The target was the COX assembly mitochondrial protein from Ustilaginaceae.

Target sequence: MSSSTSDSTRPQRILSNREEDTLMKQQKAKALKQCRAQMQDFVECSKTRTISMLWSCRDQKHALRDCLRTYTSEEAMEREKQTFLQQPRDSDSRHV

Starting antibody Fv, numbered sequentially along each chain: VH: EVQLQESGTELVKPGASVKISCKASGYTYKYPFAHWVKQRPEQGLEWIGYIFTFFGYTKYNEKFKVKATLTADQSSSTAYMQLNSLTSEDSAVYFCKRQDFENPPREYWGQGTTLTVSS VL: DIELTQSPSSLSASLGGKVTITCKASQDIEGFLGWYQHKPGKGPRLLIHYAGALQPGIPSRFRGSGSGRDYSFSISNLEGGDIATYYCLQGYLPSTFGGGTKLEIK

Structure prediction before any mutation:
């Protein structure tokens, strides 16, 4: 991976649309795996509810939302984008 | 600000199937819940079911469990409802509602999809 | 299923007036009842949740109250923009709507 370490006029590489879509799908898959317990807690609390479940199961909702945000928030996505851009280019070097 | 775009008006024959869509604008993961509601002039409003799009978890009103199938495509932020074995009783306006995960949670409604089942 | 009996089915009132709509549940629903406004060509709009809690941006001239099986909804200082059909909705599985109240303003 080549990067502009000493030349501030050179633009930094950004992700392509395909690369961003792949990363978002990976982060969703990670969230679904890591947040399964919180999902189970929410489902159990909300099993007799529909419209009212986001109010009556507020604690379970907060726990689930916070867990999901660990992987899918804008901040989390930005961290993962930076990590991706720092990786060696074996299979992706020819994009843009 | 949030815009929900439902698929357009459908005219279909008895016995057919139709798939109605509900696309939310903005961030793909913002609206994890989608509900569907049927409106007929003489029967008012009926709740059909919901889908939790992150996990594909669904709940149905038993009245609609065989008639309707709820699915979602998370990457396009689109929820779907398929209606099977259509009869004139299925002629209605169908609304989608999306709920966010905020505190307090908010809800947003589509414009409605008119379905007409006629021979 | 929980039935909601909404009364009246229609109303006519004057600008600046007040109307009251009631909703009776077939069993105790513990305040898990919302009130919706529905205008032709648009989706419903949630005004009040949990019997009496106003949604953000909804004016306080909309009010809800009740507990157990008996709920009411009122609109004070009526405006032309309040012409709509109003529904109650209970939040247990399966959710059910009241029959609706069509409001006209003279």
């Amino acid at each position: 991976m080549s990067s502009s370490t000493s030349d501030s006029t050179r633009p930094q590489r950004i992700l392509s649309n395909r690369e961003e879509d792949t990363l978002m799908k990976q982060q969703k898959a990670k969230a679904l795996k890591q947040c399964r317990a919180q999902m189970q807690d929410f489902v159990e609390c909300s099993k007799t509810r529909t419209i009212s479940m986001l109010w009556s199961c507020r604690d379970q909702k907060h726990a689930l939302r916070d867990c999901l945000r660990t992987y899918t928030s804008e901040e989390a996505m930005e961290r993962e984008k930076q990590t991706f851009l720092q990786q060696p280019r074996d299979s992706d070097s020819r994009h843009v | 600000e949030v815009q929900l775009q439902e698929s357009g008006t459908e005219l279909v024959k008895p016995g057919a199937s139709v798939k109605i869509s509900c696309k939310a604008s903005g961030y793909t993961y913002k609206y994890p819940f989608a509900h569907w509601v049927k409106q007929r002039p003489e029967q008012g409003l009926e709740w059909i079911g919901y889908i939790f799009t992150f996990f594909g978890y669904t709940k149905y009103n038993e009245k609609f469990k065989v008639k309707a199938t709820l699915t979602a495509d998370q990457s396009s932020s689109t929820a779907y409802m398929q209606l099977n074995s259509l009869t004139s009783e299925d002629s209605a306006v169908y609304f989608c509602k999306r709920q966010d995960f905020e505190n307090p949670p908010r809800e947003y409604w589509g414009q409605g999809t008119t379905l007409t089942v006629s021979s | 299923d929980i039935e909601l009996t909404q009364s009246p089915s229609s109303l006519s009132a004057s600008l600046g007036g007040k109307v009251t709509i009631t909703c009776k549940a077939s069993q105790d629903i513990e305040g898990f009842l919302g009130w919706y406004q529905h205008k032709p060509g648009k989706g419903p709009r949630l005004l009040i949740h949990y019997a009496g809690a106003l949604q953000p941006g909804i004016p306080s001239r909309f009010r809800g109250s009740g507990s157990g099986r008996d709920y009411s909804f009122s609109i004070s200082n009526l405006e032309g923009g309040d012409i709509a059909t109003y529904y109650c909705l209970q939040g247990y599985l399966p959710s059910t709507f009241g029959g609706g109240t069509k409001l006209e303003i003279k």

All structures and effects described here were computed, and none was confirmed by experiment.

Trial 1 applied heavy Lys97Asp and Pro105Val to the starting design, the initial template. In CDR-H3, Lys97 had grazed target Ile51, and Pro105 had rested against target Leu54 and Trp55. The predicted effect was strongly negative, and the template was retained. Neither new residue held a contact. Losing proline's rigidity or reversing the charge may have disturbed the loop.

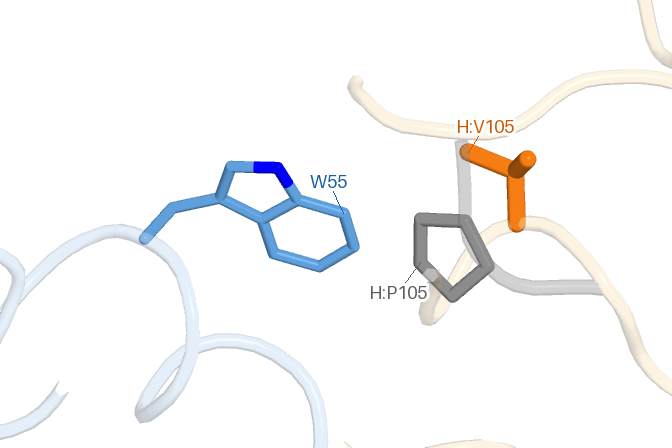
Heavy Pro105Val near target Trp55, overlaid on the new pose, with the old side chain gray, the new one orange and target residues blue. In every panel, a dashed line is a polar contact in that particular model; only those that persist from model to model count as bonds in the text.

Trial 2 paired heavy Phe55Val (CDR-H2) with Phe101Lys (CDR-H3). Phe55 had lain against target Leu32, Met39, Leu64 and Leu68, and Phe101 against target Lys61, Leu64 and Arg65. The variant was expected to be a far weaker binder and was dropped. It could not be placed reliably, plausibly because valine underfilled a hydrophobic patch and lysine faced like charges.

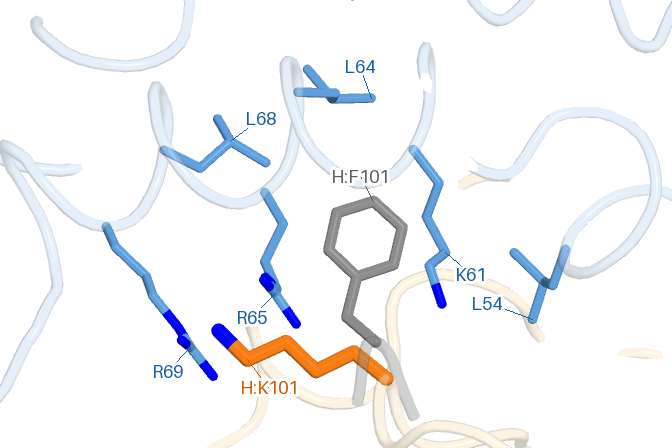
Heavy Phe101Lys, overlaid on the template's pose, near target Lys61, Leu64 and Arg65.

Trial 3 made heavy Tyr27Trp and Phe33Leu in CDR-H1. Tyr27 had hydrogen-bonded to the target Thr72 backbone, while Phe33 had touched target Phe42, Met53 and Leu54. These edits were expected to hurt and were not kept. Trp27 met target Met24 instead, and Leu33 no longer reached Phe42; either change could have contributed.

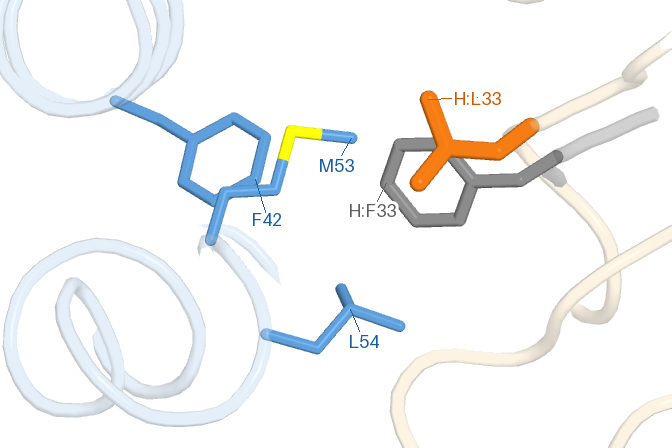
Heavy Phe33Leu with target Phe42, Met53 and Leu54.

Trial 4 introduced heavy Gln99Trp and Asn103Tyr in CDR-H3, where the old residues had contacted target Leu54 and His62, respectively. The predicted effect was large and negative, so both were discarded. No dependable arrangement emerged, perhaps because the added bulk crowded the interface.

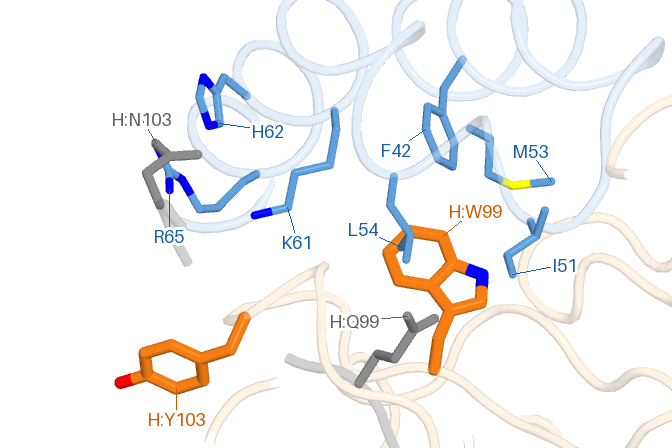
Heavy Gln99Trp and Asn103Tyr near target Leu54, Lys61 and His62.

Trial 5 combined heavy Tyr29Phe and Pro32Tyr (CDR-H1) with light Ser95Leu (CDR-L3). Tyr29 had touched target Met24 and Thr72, hydrogen-bonding to the Met24 backbone. Pro32 had lacked a persistent contact, and Ser95 had hydrogen-bonded to target Thr50. The combination was expected to hurt greatly and was rejected. Its position on the target was too uncertain to identify a cause.

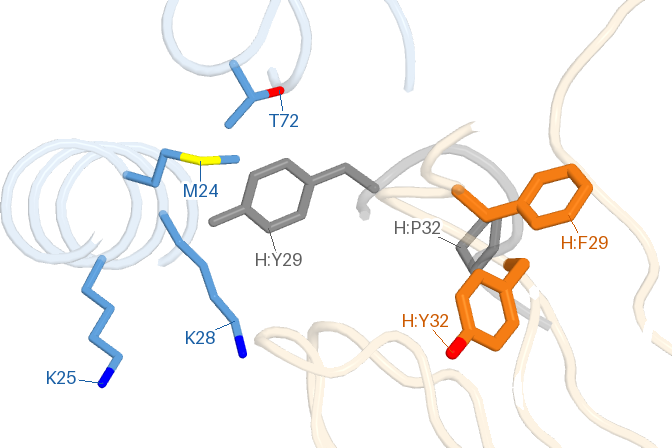
Heavy Tyr29Phe and Pro32Tyr, overlaid on the template's pose, near target Met24, Lys28 and Thr72.

Trial 6 tested heavy Phe54Tyr (CDR-H2) and light Leu93Phe (CDR-L3). Phe54 had met target Leu32 and Leu68, while Leu93 had touched target Thr48 and Thr50 and shared a backbone hydrogen bond with Thr48. A weaker binder was expected, and the template stood. Tyr54 lost Leu32, and Phe93 traded Thr50 for target Arg49. The hydroxyl may have suited the leucines poorly, or the ring at light 93 may have been too large.

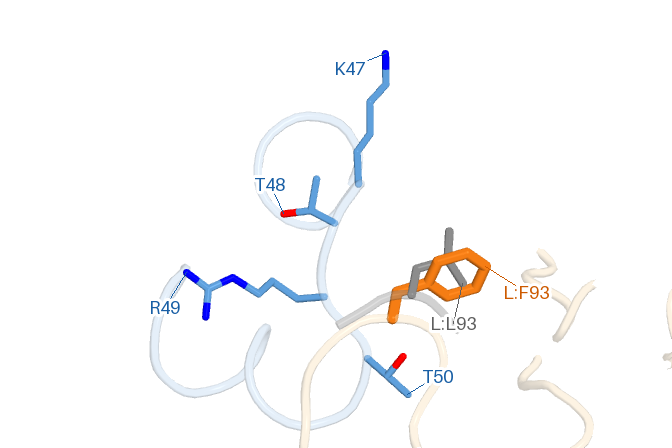
Light Leu93Phe with target Thr48, Arg49 and Thr50.

Trial 7 comprised heavy Glu102Asp (CDR-H3), light Leu93Gly and light Ser95Val. Glu102 had formed a salt bridge with target Arg69 and a backbone hydrogen bond to target Lys61. Leu93 and Ser95 had both engaged target Thr50, and Leu93 also Thr48. The predicted effect was positive, and this variant became the template. Although the salt bridge disappeared, the Gly93 backbone hydrogen-bonded to Thr50, Val95 lay against it, and light Gly91 gained a backbone bond to target Ile51. Glycine may have let CDR-L3 settle closer, but no edit was isolated.

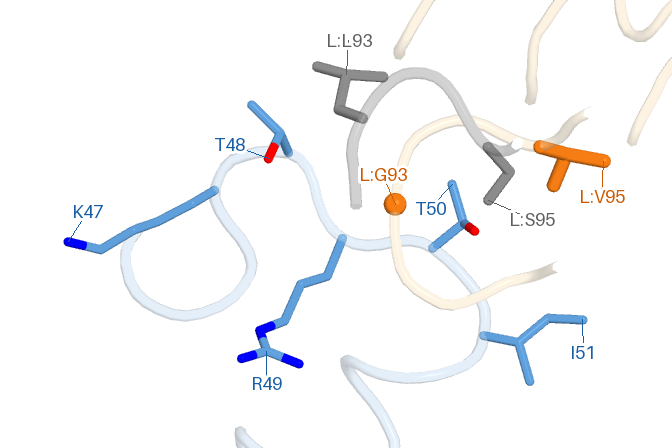
Light Leu93Gly and Ser95Val with target Thr48, Thr50 and Ile51.

Trial 8 made heavy Phe54Leu and Asn103Tyr. In the template, Phe54 had contacted target Leu68, while Asn103 had touched target Leu54 and Trp55 and hydrogen-bonded to target Lys61 and the Leu54 backbone. The predicted effect was about neutral, and neither edit was adopted. The new leucine only brushed the target, and Tyr103 kept the packing without the hydrogen bonds. This tolerance pointed to Trp99 as the likelier problem in trial 4, although the templates differed.

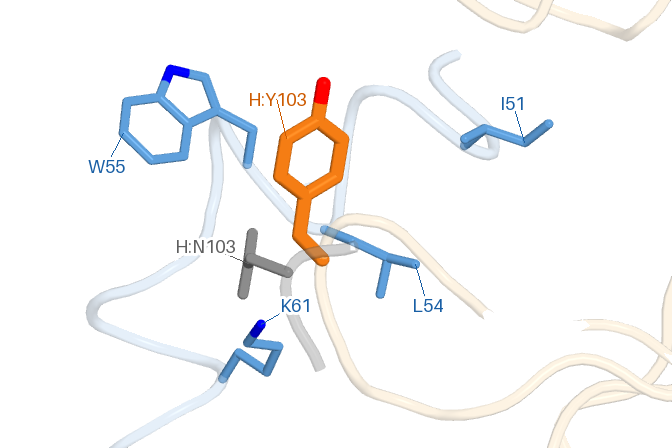
Heavy Asn103Tyr with target Leu54, Trp55 and Lys61.

Trial 9 introduced light Gly91His and Gly93Leu in CDR-L3. Both glycine backbones had hydrogen-bonded to target Thr50, and Gly91 also to target Ile51 and Ser52. The pair was expected to hurt and was dropped. Leu93 still bonded to Thr50, and His91 reached target Trp55 but kept only the Ser52 bond. The added side chains possibly obstructed a close backbone fit.

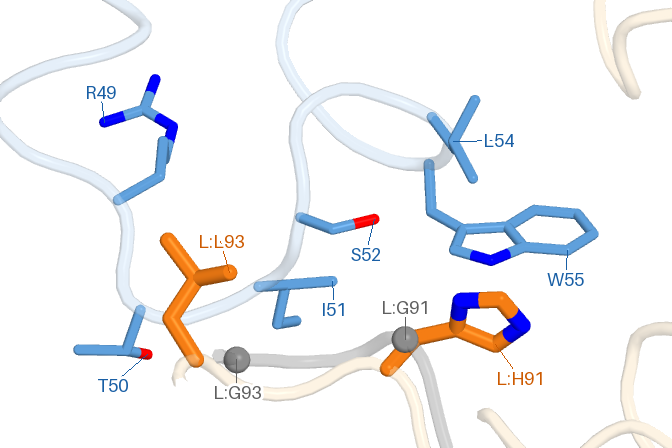
Light Gly91His and Gly93Leu, overlaid on the new pose, with target Thr50, Ile51, Ser52 and Trp55.

Trial 10 paired heavy Tyr29Phe with light Phe32Leu (CDR-L1). Tyr29 had touched target Met24 and Thr72, and Phe32 target Ser52 and Trp55. The predicted effect was negative, leaving the template unchanged. The binder shifted, Phe29 added target Lys28, and light Leu32 lost Ser52. Since Phe29 kept its packing, the smaller light residue seemed the likelier cause.

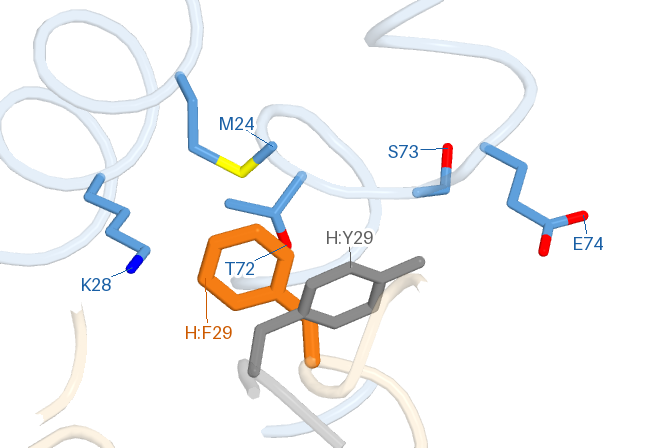
Heavy Tyr29Phe with target Met24, Lys28 and Thr72.

Trial 11 tested heavy Tyr27His and Tyr57Phe (CDR-H2). Tyr27 had skimmed target Glu74, and Tyr57 had covered target Met39 and Val43. This variant was expected to be a weaker binder and was set aside. His27 made no lasting contact and Phe57 lost Met39, suggesting that tyrosine fitted this helical surface better.

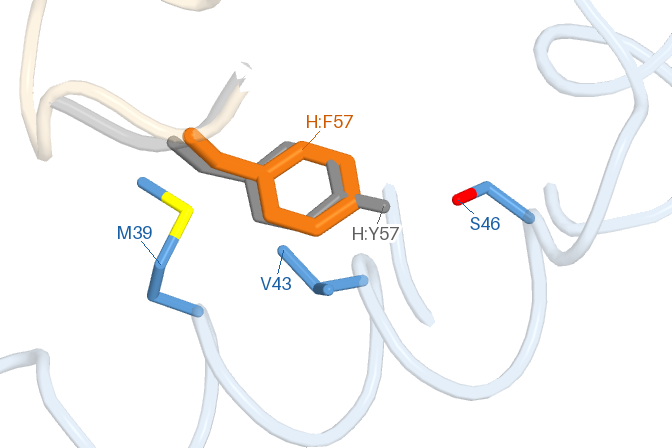
Heavy Tyr57Phe with target Met39, Val43 and Ser46.

Trial 12 combined heavy Pro32Tyr and Tyr50Phe (CDR-H2). Pro32 had stayed off the target, while Tyr50 had touched target Met53. The edits were expected to help, and both entered the template. Phe50 contacted target Thr50 as well as Met53, perhaps fitting better without the hydroxyl. Tyr32 stayed off the target too, but may have repositioned neighboring heavy Tyr31, which now touched target Leu68 and hydrogen-bonded to target Thr72.

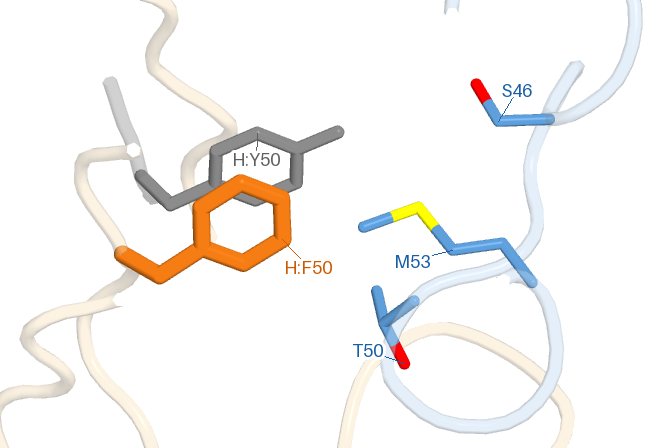
Heavy Tyr50Phe with target Ser46, Thr50 and Met53.

Trial 13 made heavy Phe50Tyr, light Gly93Leu and light Val95Pro. All three old residues had engaged target Thr50, and Phe50 also target Met53. A much weaker binder was expected, and the edits were discarded. All still touched Thr50, but Leu93 now hydrogen-bonded to target Thr48, and heavy Lys59 lost its bonds to the target Lys47 and Arg49 backbone. A bulkier, stiffer CDR-L3 may have altered the fit against this target loop.

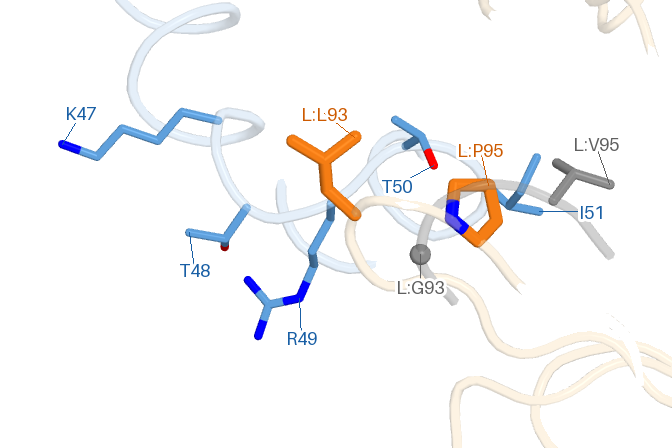
Light Gly93Leu and Val95Pro with target Thr48, Thr50 and Ile51.

Trial 14 paired heavy Tyr29Phe with light Gly93Leu. Tyr29 by then had no regular partner, and the Gly93 backbone had bonded to target Thr50. The predicted effect was strongly negative, so the template remained. Phe29 reached target Met24 and Met77, whereas Leu93 touched Thr50 without the hydrogen bond. Together with trials 7, 9 and 13, this suggested that light 93 favored glycine.

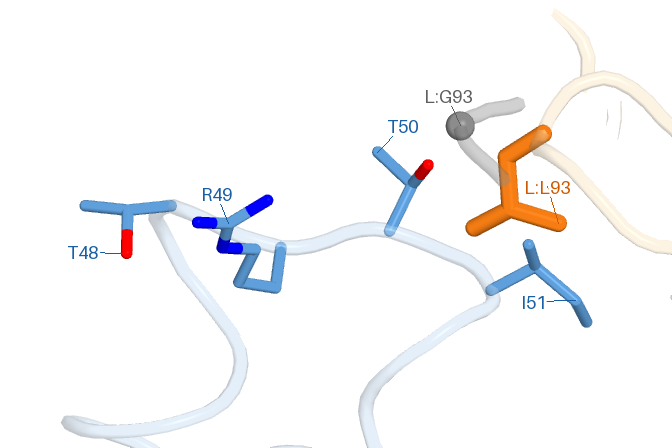
Light Gly93Leu with target Thr48, Arg49 and Thr50.

Trial 15 introduced heavy Lys59Asp (CDR-H2) and light Val95Met. Lys59 had hydrogen-bonded to the target backbone at Lys47 and Arg49, and Val95 had rested on target Thr50. These edits were expected to hurt severely and were rejected. Asp59 and Met95 made only glancing contacts. Despite the loop's basic side chains, it probably needed a donor for its backbone carbonyls, a role that aspartate could not fill.

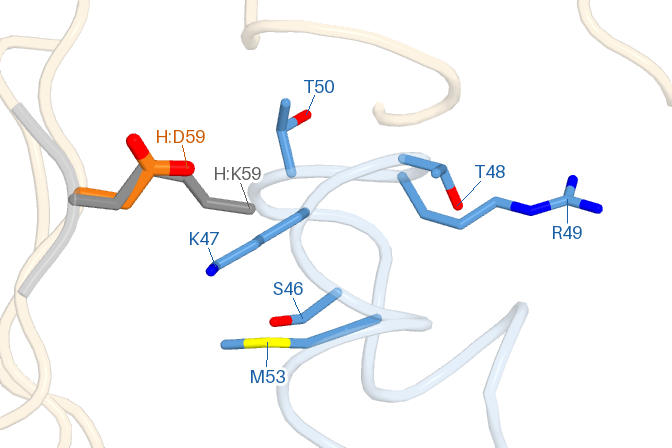
Heavy Lys59Asp with target Ser46, Lys47, Arg49 and Thr50.

Trial 16 tested heavy Phe33Trp and Asp102Gln. Phe33 had sat against target Phe42, Met53 and Leu54, and Asp102 against target Arg65. The variant was expected to be a far weaker binder and was not kept. No credible complex was obtained. Tryptophan may have overfilled the site, while glutamine removed a negative charge beside arginine.

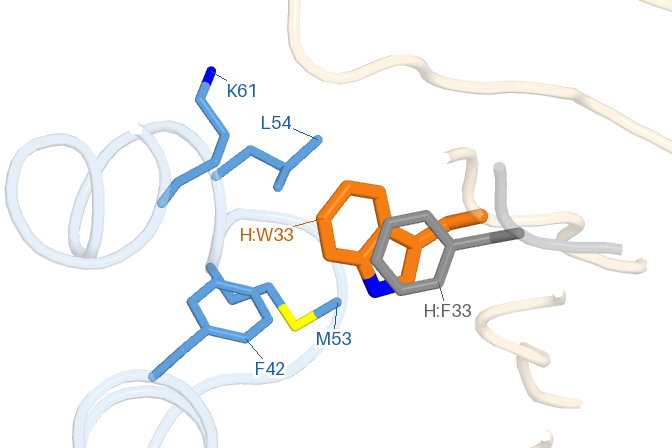
Heavy Phe33Trp near target Phe42, Met53 and Leu54.

Trial 17 combined heavy Tyr29Phe with heavy Arg106Glu (CDR-H3), neither old residue having held a consistent contact. The predicted effect was positive, making this the new template. Phe29 lay against target Lys28 and Thr72. Glu106 remained out of contact, though its charge might have complemented the basic target from a distance. Because Tyr29Phe had also appeared in poorer variants, it could not be credited alone.

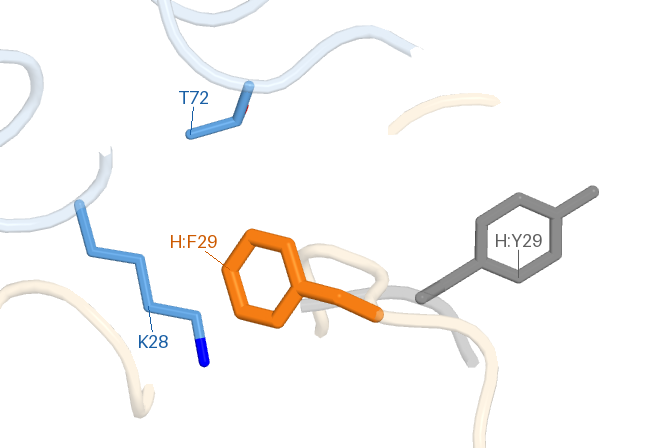
Heavy Tyr29Phe, overlaid on the new pose, with target Lys28 and Thr72.

Trial 18 made heavy Tyr57Met and Gln99Phe. Tyr57 had covered target Met39 and Val43 and hydrogen-bonded to target Ser46, while Gln99 had lightly touched target Ile51 and Leu54. The pair was expected to hurt greatly and was dropped. The binder moved, Met57 retained only Met39, and Phe99 pressed against target Met53 and Leu54. As in trials 11 and 4, replacing Tyr57 or enlarging heavy 99 appeared unfavorable.

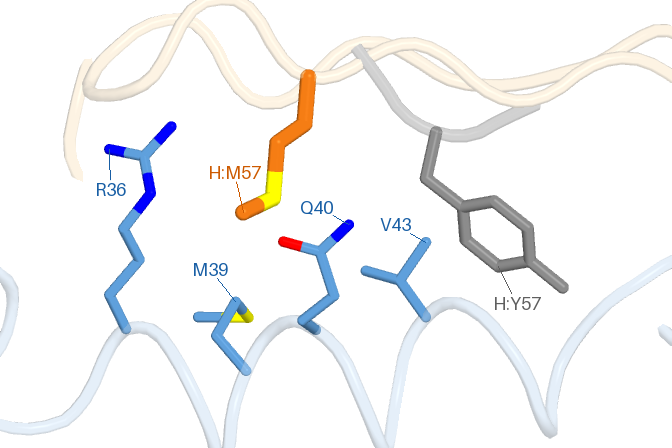
Heavy Tyr57Met, overlaid on the new pose, with target Met39 and Val43.

The best design came from trial 17. It carried heavy Tyr29Phe, Pro32Tyr, Tyr50Phe, Glu102Asp and Arg106Glu with light Leu93Gly and Ser95Val. Its interface was modelled with confidence, and it was expected to be a far stronger binder than the starting design.

Final sequence: VH: EVQLQESGTELVKPGASVKISCKASGYTFKYYFAHWVKQRPEQGLEWIGFIFTFFGYTKYNEKFKVKATLTADQSSSTAYMQLNSLTSEDSAVYFCKRQDFDNPPEEYWGQGTTLTVSS VL: DIELTQSPSSLSASLGGKVTITCKASQDIEGFLGWYQHKPGKGPRLLIHYAGALQPGIPSRFRGSGSGRDYSFSISNLEGGDIATYYCLQGYGPVTFGGGTKLEIK

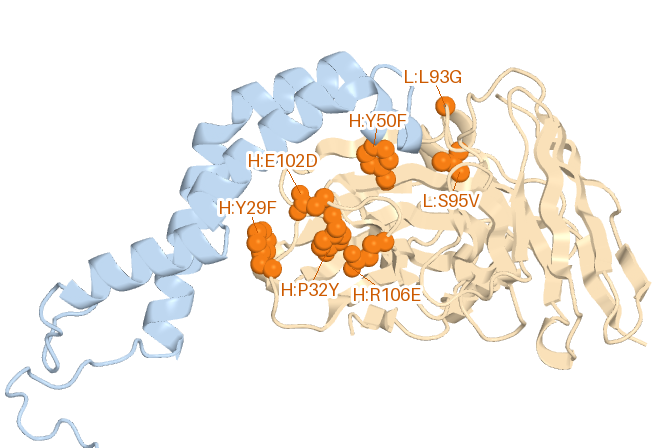
The final complex, with the target pale blue, the binder pale orange and side chains that differ from the start as orange spheres.

Overall, the predictions favored aromatic side chains against the target's helices, although edits were always tested in groups. Heavy Phe55 and Phe101 covered the surface around target Leu64, heavy Phe33 and Phe50 met target Met53, and light Phe32 met target Trp55. Heavy Tyr57 supplied both a ring for target Met39 and Val43 and a hydroxyl for target Ser46, while heavy Phe29 and Tyr31 engaged target Thr72.

Along target Lys47 to Ser52, the predictions favored hydrogen bonds involving the backbone, with a long donor at heavy 59, glycines at light 91 and 93, and a compact valine at light 95. They disfavored added bulk at these light positions, large aromatics at heavy 99, resizing heavy Phe33, lysine at heavy 101 and aspartate at heavy 59.